Interviewer: The target is a YdhR family protein from Alphaproteobacteria.

Target sequence: MPLPLNMEIIDMAIILQVNYTPSAQQDQQSDAARIESAENIAKNVAGLQWKVWISNTTEKLRGGIYLFDDLDSAKAWGEGNLRERLAAGGGTNISITYFEANEKLSAITRATFSKSAIAA

Starting minibinder sequence: FSFLSKRERKRFAIYLNYAEGRLYKRLAELKAQLAQAGGADAEGIRREIAKVLMGLKFVQFIQDELAKSN

Backbone model:
């Protein structure tokens, strides 16, 4: 029965890795604006368990490491929203990559996995 | 939105993410057109940008209302 295999893949937790080169306008964004953005992401991004905000000032890179409940949620955010939002803000070299999270191994090294609240 | 199940709210939130993304895509397209526009065409492009910005505000308002019904 091929269906059980497909269902397992669909339900796997997904790491979304985002990197981009910020525009000057994006780079100059205030701390208050960044906090508001984080609050909005936590409240409104469906399927999101957590996000780690990342930057590399030397290489002029920004981004995020997100954990999503499933691939549909990750793609809805990454391809359905974030790519276009970053581009509209002037971001370049936008890289969005999806990884299946190995929950068993990752938990041994103390990664936290728990299903997100809907829309929260 | 409290009349929706948790699954229905998740699906609607996903839909709203895609709708918002399409508006950001259109915004980027219009900004590029504006940068290349001669004077006469720029006013029309600015009006289209304003419509897209209003659409973004509406979608974001609905997203916030959906989050409240969680």
């Amino acid at each position: 029965m091929p269906l059980p295999l497909n269902m397992e893949i669909i339900d796997m937790a997904i790491i979304l890795q985002v990197n981009y080169t910020p525009s000057a306008q994006q780079d100059q964004q205030s701390d208050a604006a960044r906090i508001e953005s984080a609050e909005n992401i936590a409240k409104n991004v469906a399927g999101l368990q957590w996000k780690v905000w990342i930057s590399n000032t030397t290489e002029k890179l920004r981004g995020g490491i997100y954990l999503f409940d499933d691939l549909d949620s990750a793609k809805a955010w990454g391809e359905g929203n974030l790519r276009e939002r970053l581009a509209a803000g002037g971001g370049t070299n936008i890289s969005i990559t999806y990884f299946e999270a190995n929950e068993k191994l990752s938990a041994i090294t103390r990664a936290t996995f728990s299903k997100s609240a809907i829309a929260a | 939105f409290s009349f929706l199940s948790k699954r229905e709210r998740k699906r609607f939130a996903i839909y709203l993410n895609y709708a918002e993304g399409r508006l950001y895509k259109r915004l980027a397209e219009l900004k590029a057109q504006l940068a290349q526009a001669g004077g006469a065409d720029a006013e029309g492009i600015r009006r289209e940008i304003a419509k897209v910005l209003m659409g973004l505000k509406f979608v974001q308002f609905i997203q916030d209302e959906l989050a409240k019904s969680n």

Designer: All the structures and binding outcomes here are computed predictions, and none comes from an experiment.

Interviewer: What does the replacement Tyr24Glu do to the binder?

Designer: The mutant ranks lower than the parent sequence. Tyr24, in the binder's first helix, packs against the target's Glu84, Arg85 and Ala88 and hydrogen bonds to Arg85. With glutamate there, no reliable binding pose emerges. An acid could in principle pair with Arg85, but it gives up the broad ring and brings negative charge near Glu84, probably a poor exchange.

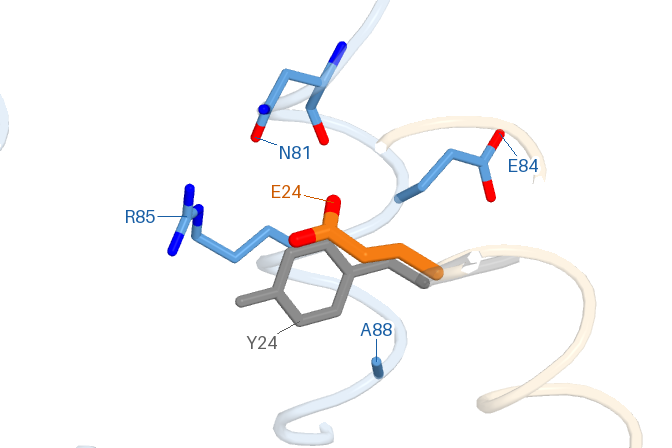
Tyr24Glu is overlaid on the parent's pose near the target's Asn81, Glu84, Arg85 and Ala88, with the old side chain gray, the new one orange and target residues blue. The close-ups each come from a single predicted structure, whose polar contacts are dashed; some don't hold up in repeat predictions, and the text doesn't count them.

Interviewer: What about Gln63Ser, in the binder's second helix?

Designer: Predicted binding is weaker. Gln63 only brushes the target's Asn44, and the serine mutant has no dependable placement on the target. Serine is shorter and less inclined to form a helix, so lost reach or a less stable helix could be responsible.

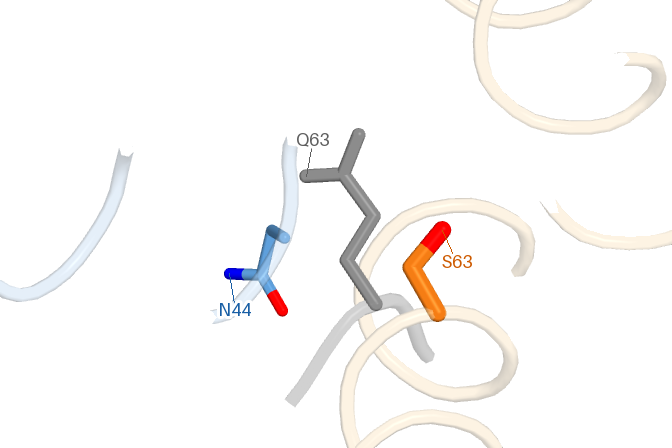
Gln63Ser is shown beside the target's Asn44.

Interviewer: And Leu56Ile, in the same helix?

Designer: That replacement is computed to be favorable, and the mutant becomes the parent sequence. Neither leucine nor isoleucine makes a lasting contact with the target here. Elsewhere, the binder's Glu20 gains packing against the target's Asn81. Moving the side chain's branch closer to the backbone may adjust how the binder's helices sit together, but the contacts don't establish a cause.

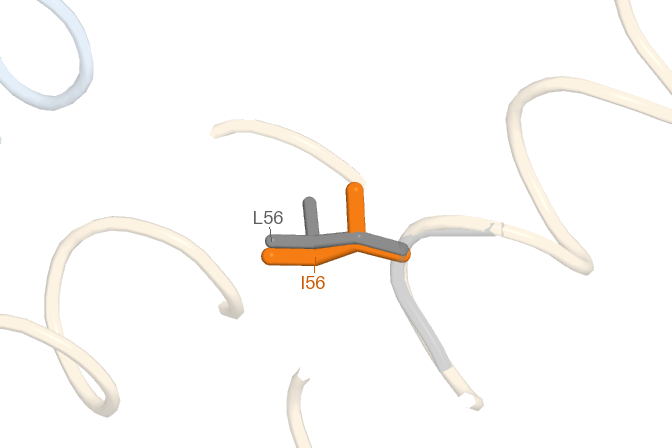
Leu56Ile is shown with no target residue close enough to draw.

Interviewer: With Ile56 in place, how does Lys6Leu fare?

Designer: It ranks far lower. Lys6, early in the binder's first helix, has no consistent contact with the target, yet the leucine mutant cannot be placed with confidence. The replacement trades a positive charge for a greasy side chain, but no lost contact accounts for so large an effect.

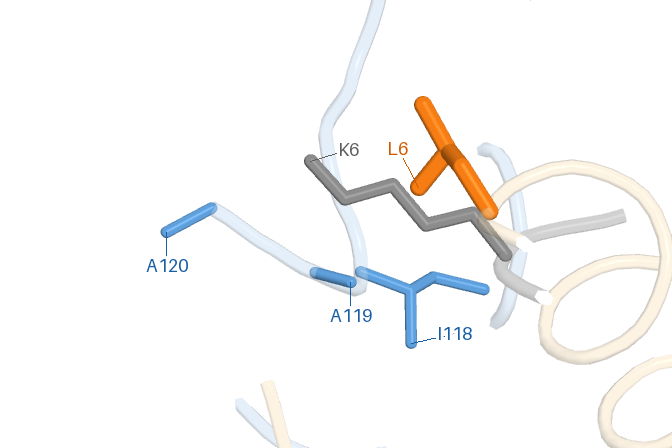
Lys6Leu appears with the target's Ile118, Ala119 and Ala120.

Interviewer: What happens with Tyr24Ile?

Designer: Predicted binding is much weaker. The tyrosine's packing across the target's Glu84, Arg85 and Ala88 gives way to an uncertain pose. Isoleucine is hydrophobic, but it is shorter, has no flat face and lacks a hydroxyl for hydrogen bonding to Arg85. I infer that hydrophobicity alone is not enough at this position.

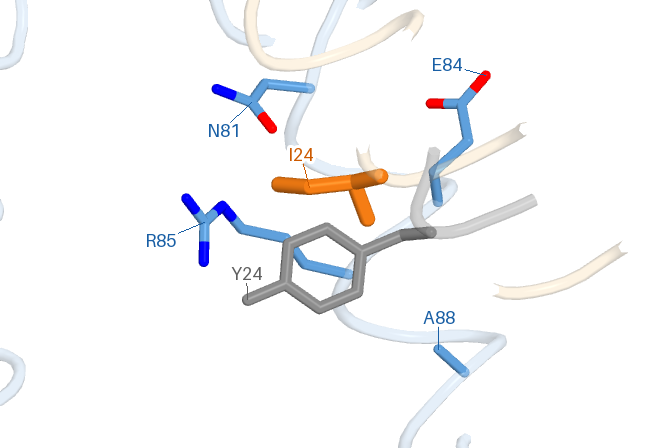
Tyr24Ile is drawn with the target's Asn81, Glu84, Arg85 and Ala88.

Interviewer: How about Ala13Gln?

Designer: It is predicted to impair binding severely. Ala13, in the binder's first helix, just grazes Ala46 in a target loop, and the model finds no convincing arrangement for the glutamine mutant. A light contact may mean there is only room for a methyl group, leaving a longer, polar side chain nowhere suitable to go.

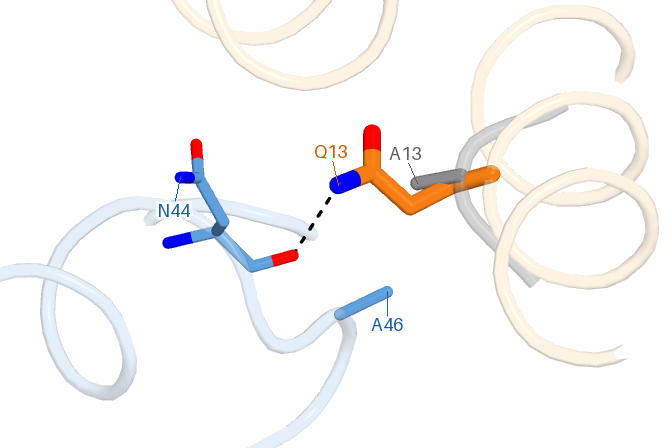
Ala13Gln is shown near the target's Asn44 and Ala46.

Interviewer: What does Glu20Gln do?

Designer: The mutant ranks about level with the parent sequence, so Glu20 stays. In the binder's first helix, that glutamate packs against and hydrogen bonds to the target's Asn81, and forms a salt bridge with its Arg85. Glutamine loses the packing and the salt bridge but hydrogen bonds to both residues, while the binder's Gln63 gains packing on the target's Asn44. This suggests the negative charge is dispensable when a similarly shaped polar group takes over, though the extra contact may compensate a little.

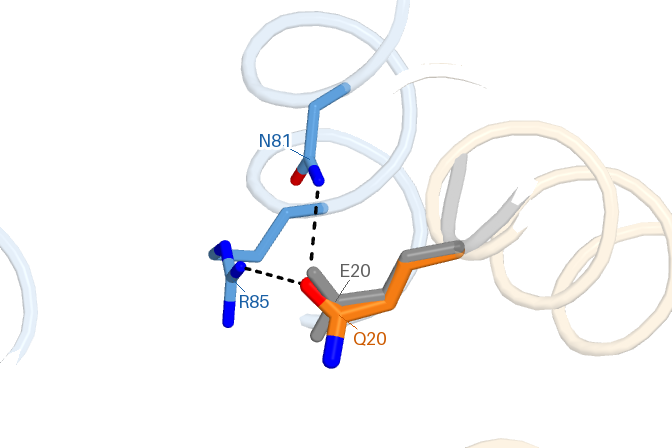
Glu20Gln is pictured with the target's Asn81 and Arg85.

Interviewer: And Lys31Met, farther along that helix?

Designer: This one is computed to be unfavorable. In the starting design, Lys31 hydrogen bonds to the backbone of the target's Ala88, although in the current parent sequence it makes only glancing contact. The methionine mutant's position on the target is uncertain. Methionine keeps a long, flexible chain but lacks the charged amino group, so that tip may be what matters.

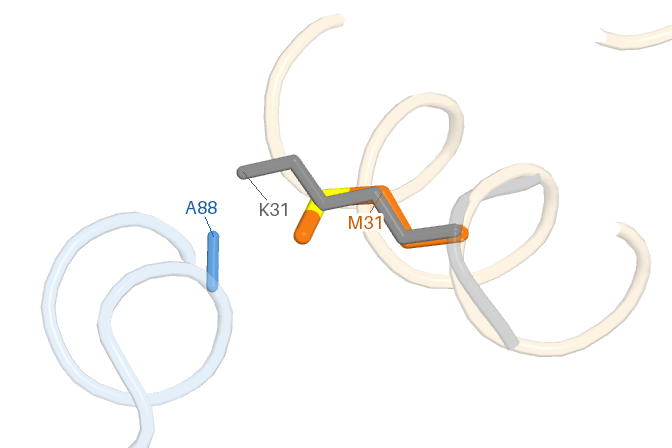
Lys31Met is shown next to the target's Ala88.

Interviewer: What is the result for Gln63Phe?

Designer: It ranks far below the parent sequence. Glutamine's light touch on the target's Asn44 is replaced by no trustworthy pose at all. A bulky, nonpolar ring may be a poor neighbor for that amide. Since serine also ranks lower, this binder position seems to prefer glutamine's combination of length, flexibility and polarity.

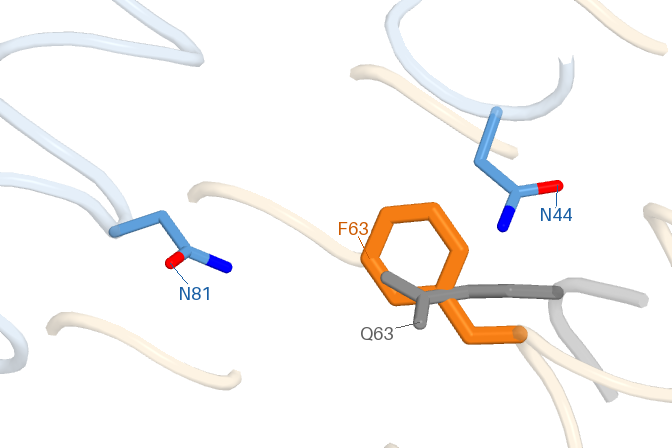
Gln63Phe appears with the target's Asn44 and Asn81.

Interviewer: How does Ala67Ile compare?

Designer: Predicted binding becomes far weaker. Ala67, near the end of the binder's second helix, packs against the target's Lys43, whereas the isoleucine mutant has no well-defined binding mode. Added branching may crowd Lys43, which also forms a salt bridge with the binder's Asp64.

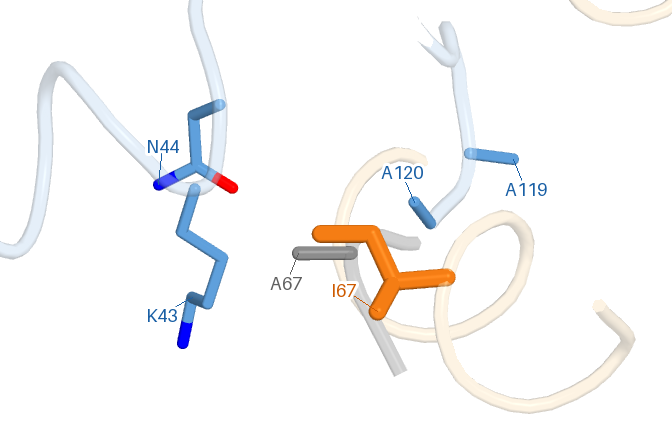
Ala67Ile is drawn with the target's Lys43, Asn44, Ala119 and Ala120.

Interviewer: What about Lys31Trp?

Designer: The replacement is computed to be strongly unfavorable. Lysine only skims the target's Ala88, and with tryptophan the complex is not reliably modelled. Like methionine, tryptophan removes the positive charge, and it also adds a large, rigid ring. Both results fit a preference for a flexible, charged side chain at this edge of the interface.

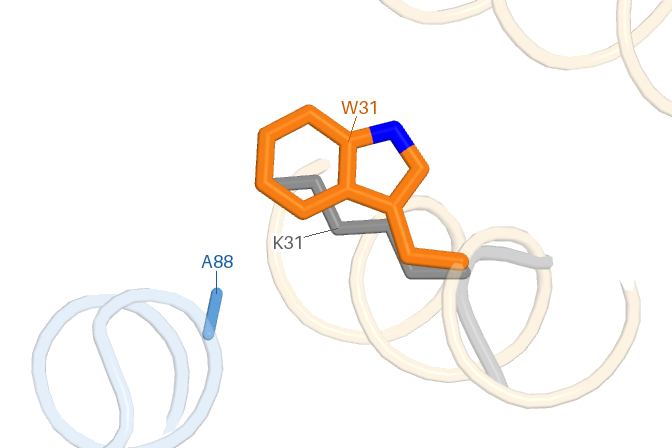
Lys31Trp is overlaid on the parent's pose beside the target's Ala88.

Interviewer: And Gly21Thr?

Designer: That mutant ranks much lower. Gly21, in the binder's first helix, lightly touches the target's Gly80, Asn81 and Glu84, and in the starting design it shares a backbone hydrogen bond with Gly80. Threonine leaves the pose unresolved. Two glycines let helices approach very closely, so a branched side chain probably acts as a wedge between them.

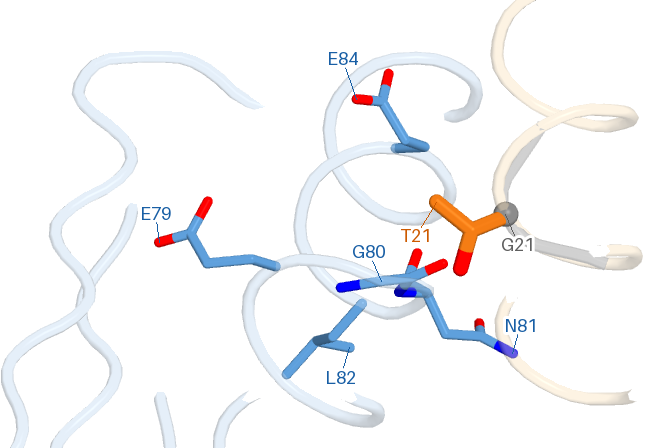
Gly21Thr is laid onto the parent's pose near the target's Glu79, Gly80, Asn81, Leu82 and Glu84.

Interviewer: What happens next door, with Arg22Ile?

Designer: It is predicted to impair binding greatly. The binder's Arg22 makes only marginal contact with the target's Gly80, and no confident complex is obtained with isoleucine. That contact says little about the cause. Losing a charged, helix-friendly residue beside a glycine might unsettle the binder itself.

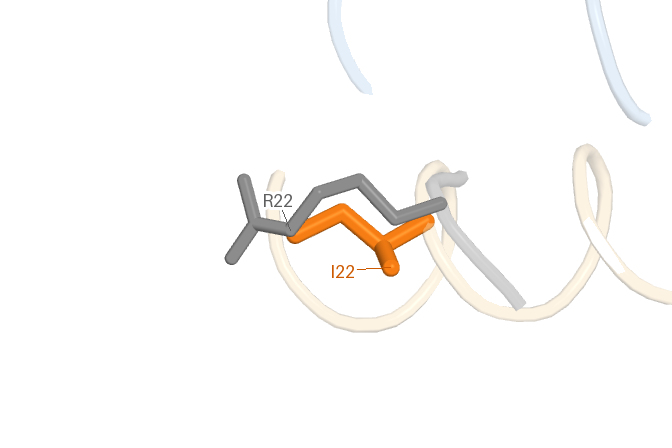
Arg22Ile is shown without target residues, as none lies near enough to draw.

Interviewer: How does Ala28Asp fare?

Designer: Predicted binding is far weaker than for the parent sequence. Ala28, in the binder's first helix, packs against the target's Ala88, while the aspartate mutant finds no clear seat. A contact between two small, nonpolar residues offers a carboxylate little in return for shedding water, and the target's nearby Glu84 may repel it.

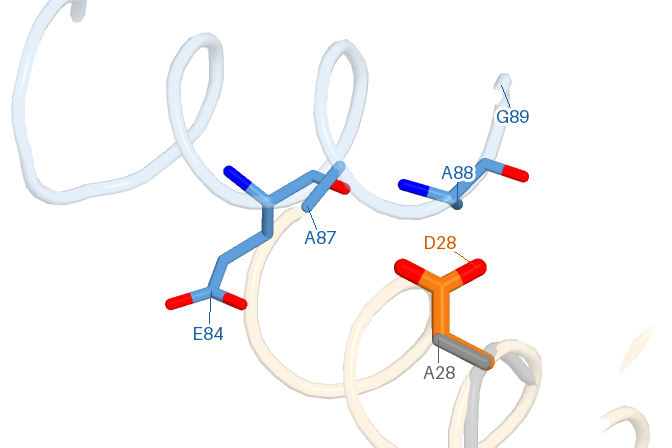
Ala28Asp is overlaid on the parent's pose with the target's Glu84, Ala87, Ala88 and Gly89.

Interviewer: What does Tyr24Glu do now that the parent sequence carries Ile56?

Designer: It ranks far lower. Tyrosine still packs on the target's Glu84, Arg85 and Ala88 and hydrogen bonds to Arg85, and glutamate again yields no credible pose. In either background, a possible charge pairing with Arg85 appears to be no substitute for the ring.

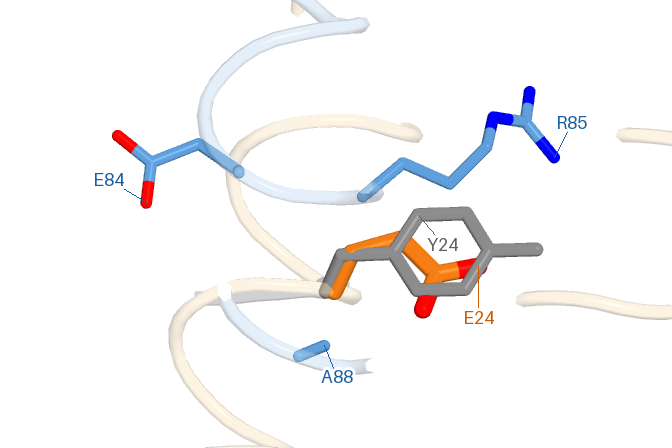
Tyr24Glu is laid onto the Ile56 parent's pose beside the target's Glu84, Arg85 and Ala88.

Interviewer: And Tyr24Asn?

Designer: It is computed to be highly unfavorable. Where tyrosine spans the target's Glu84, Arg85 and Ala88, asparagine leaves the binder's placement in doubt. Its amide can hydrogen bond, but is probably too short to do the same job. Acidic, aliphatic and neutral polar replacements all rank lower here, which points to tyrosine's size and shape, perhaps together with its hydroxyl.

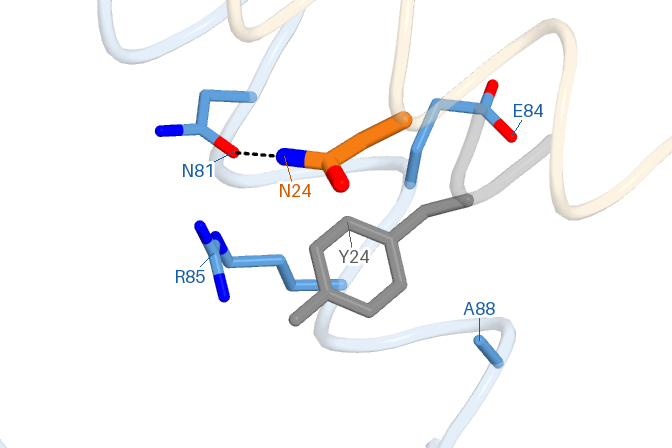
Tyr24Asn is shown with the target's Asn81, Glu84, Arg85 and Ala88.

Interviewer: What about Asn17Leu?

Designer: Predicted binding is much stronger, and this mutant becomes the parent sequence. Asn17, in the binder's first helix, packs on the target's Ala76 and has a backbone hydrogen bond with its Asn81. Leucine keeps both and adds packing against the target's Trp77 and Asn81, while the binder's Glu20 loses its own packing on Asn81. The likely explanation is that the surface formed by Ala76 and Trp77 suits a hydrocarbon better than an amide. Leucine also favors a helix more than asparagine does.

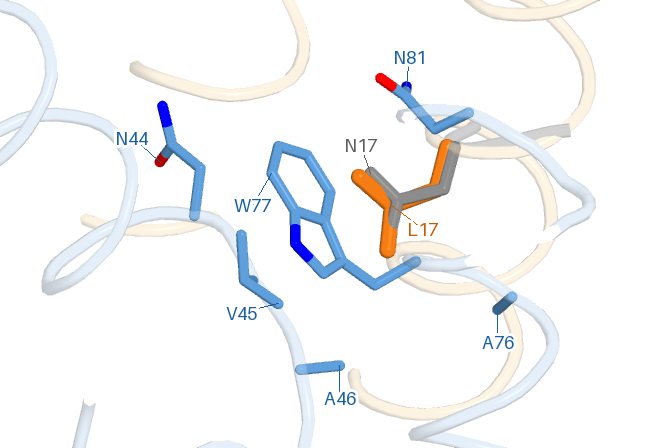
Asn17Leu is drawn among the target's Asn44, Val45, Ala46, Ala76, Trp77 and Asn81.

Interviewer: Which design ranks highest overall?

Designer: The one carrying Leu56Ile and Asn17Leu. It ranks far higher than the starting design, and its interface is predicted with confidence.

Final sequence: FSFLSKRERKRFAIYLLYAEGRLYKRLAELKAQLAQAGGADAEGIRREIAKVLMGIKFVQFIQDELAKSN

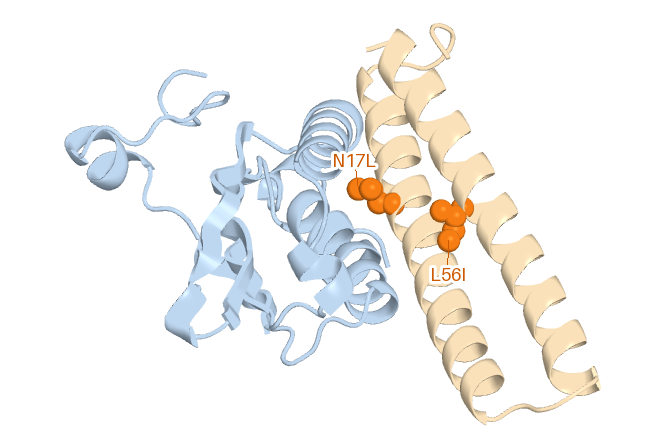
The whole final complex is shown with the target pale blue, the binder pale orange and the side chains that differ from the start as orange spheres.

Interviewer: What does this target want from a binder?

Designer: The predictions favor a helix lying along the target's stretch from Ala76 to Ala88. On the binder, hydrophobic Leu17 covers the target's Ala76, Trp77 and Asn81, while aromatic Tyr24 spans its Glu84, Arg85 and Ala88. Binder position 20 accepts glutamate or glutamine as a polar partner for the target's Asn81 and Arg85. The binder's Ile14 and Tyr18 add packing on the target's Ala76, and its Lys25 rests on the target's Glu84, though these three are untested by replacement.

Around that center, the modelled contacts are largely polar. The binder's Lys10 pairs with the target's Asp70, and its Lys31 hydrogen bonds to the backbone of the target's Ala88. From the second helix, Gln63, Asp64 and Ala67 meet the target's Lys43 and Asn44. Isoleucine is preferred to leucine at binder position 56, apparently for indirect reasons.

The predictions also favor keeping the binder's Ala13, Gly21, Ala28 and Ala67 small. They argue against giving up Tyr24, shortening Gln63, or putting hydrophobic side chains in place of Lys6, Arg22, Lys31 or Gln63, even where contact looks slight. Added hydrophobic surface is predicted to pay at position 17, where the target offers a matching nonpolar patch.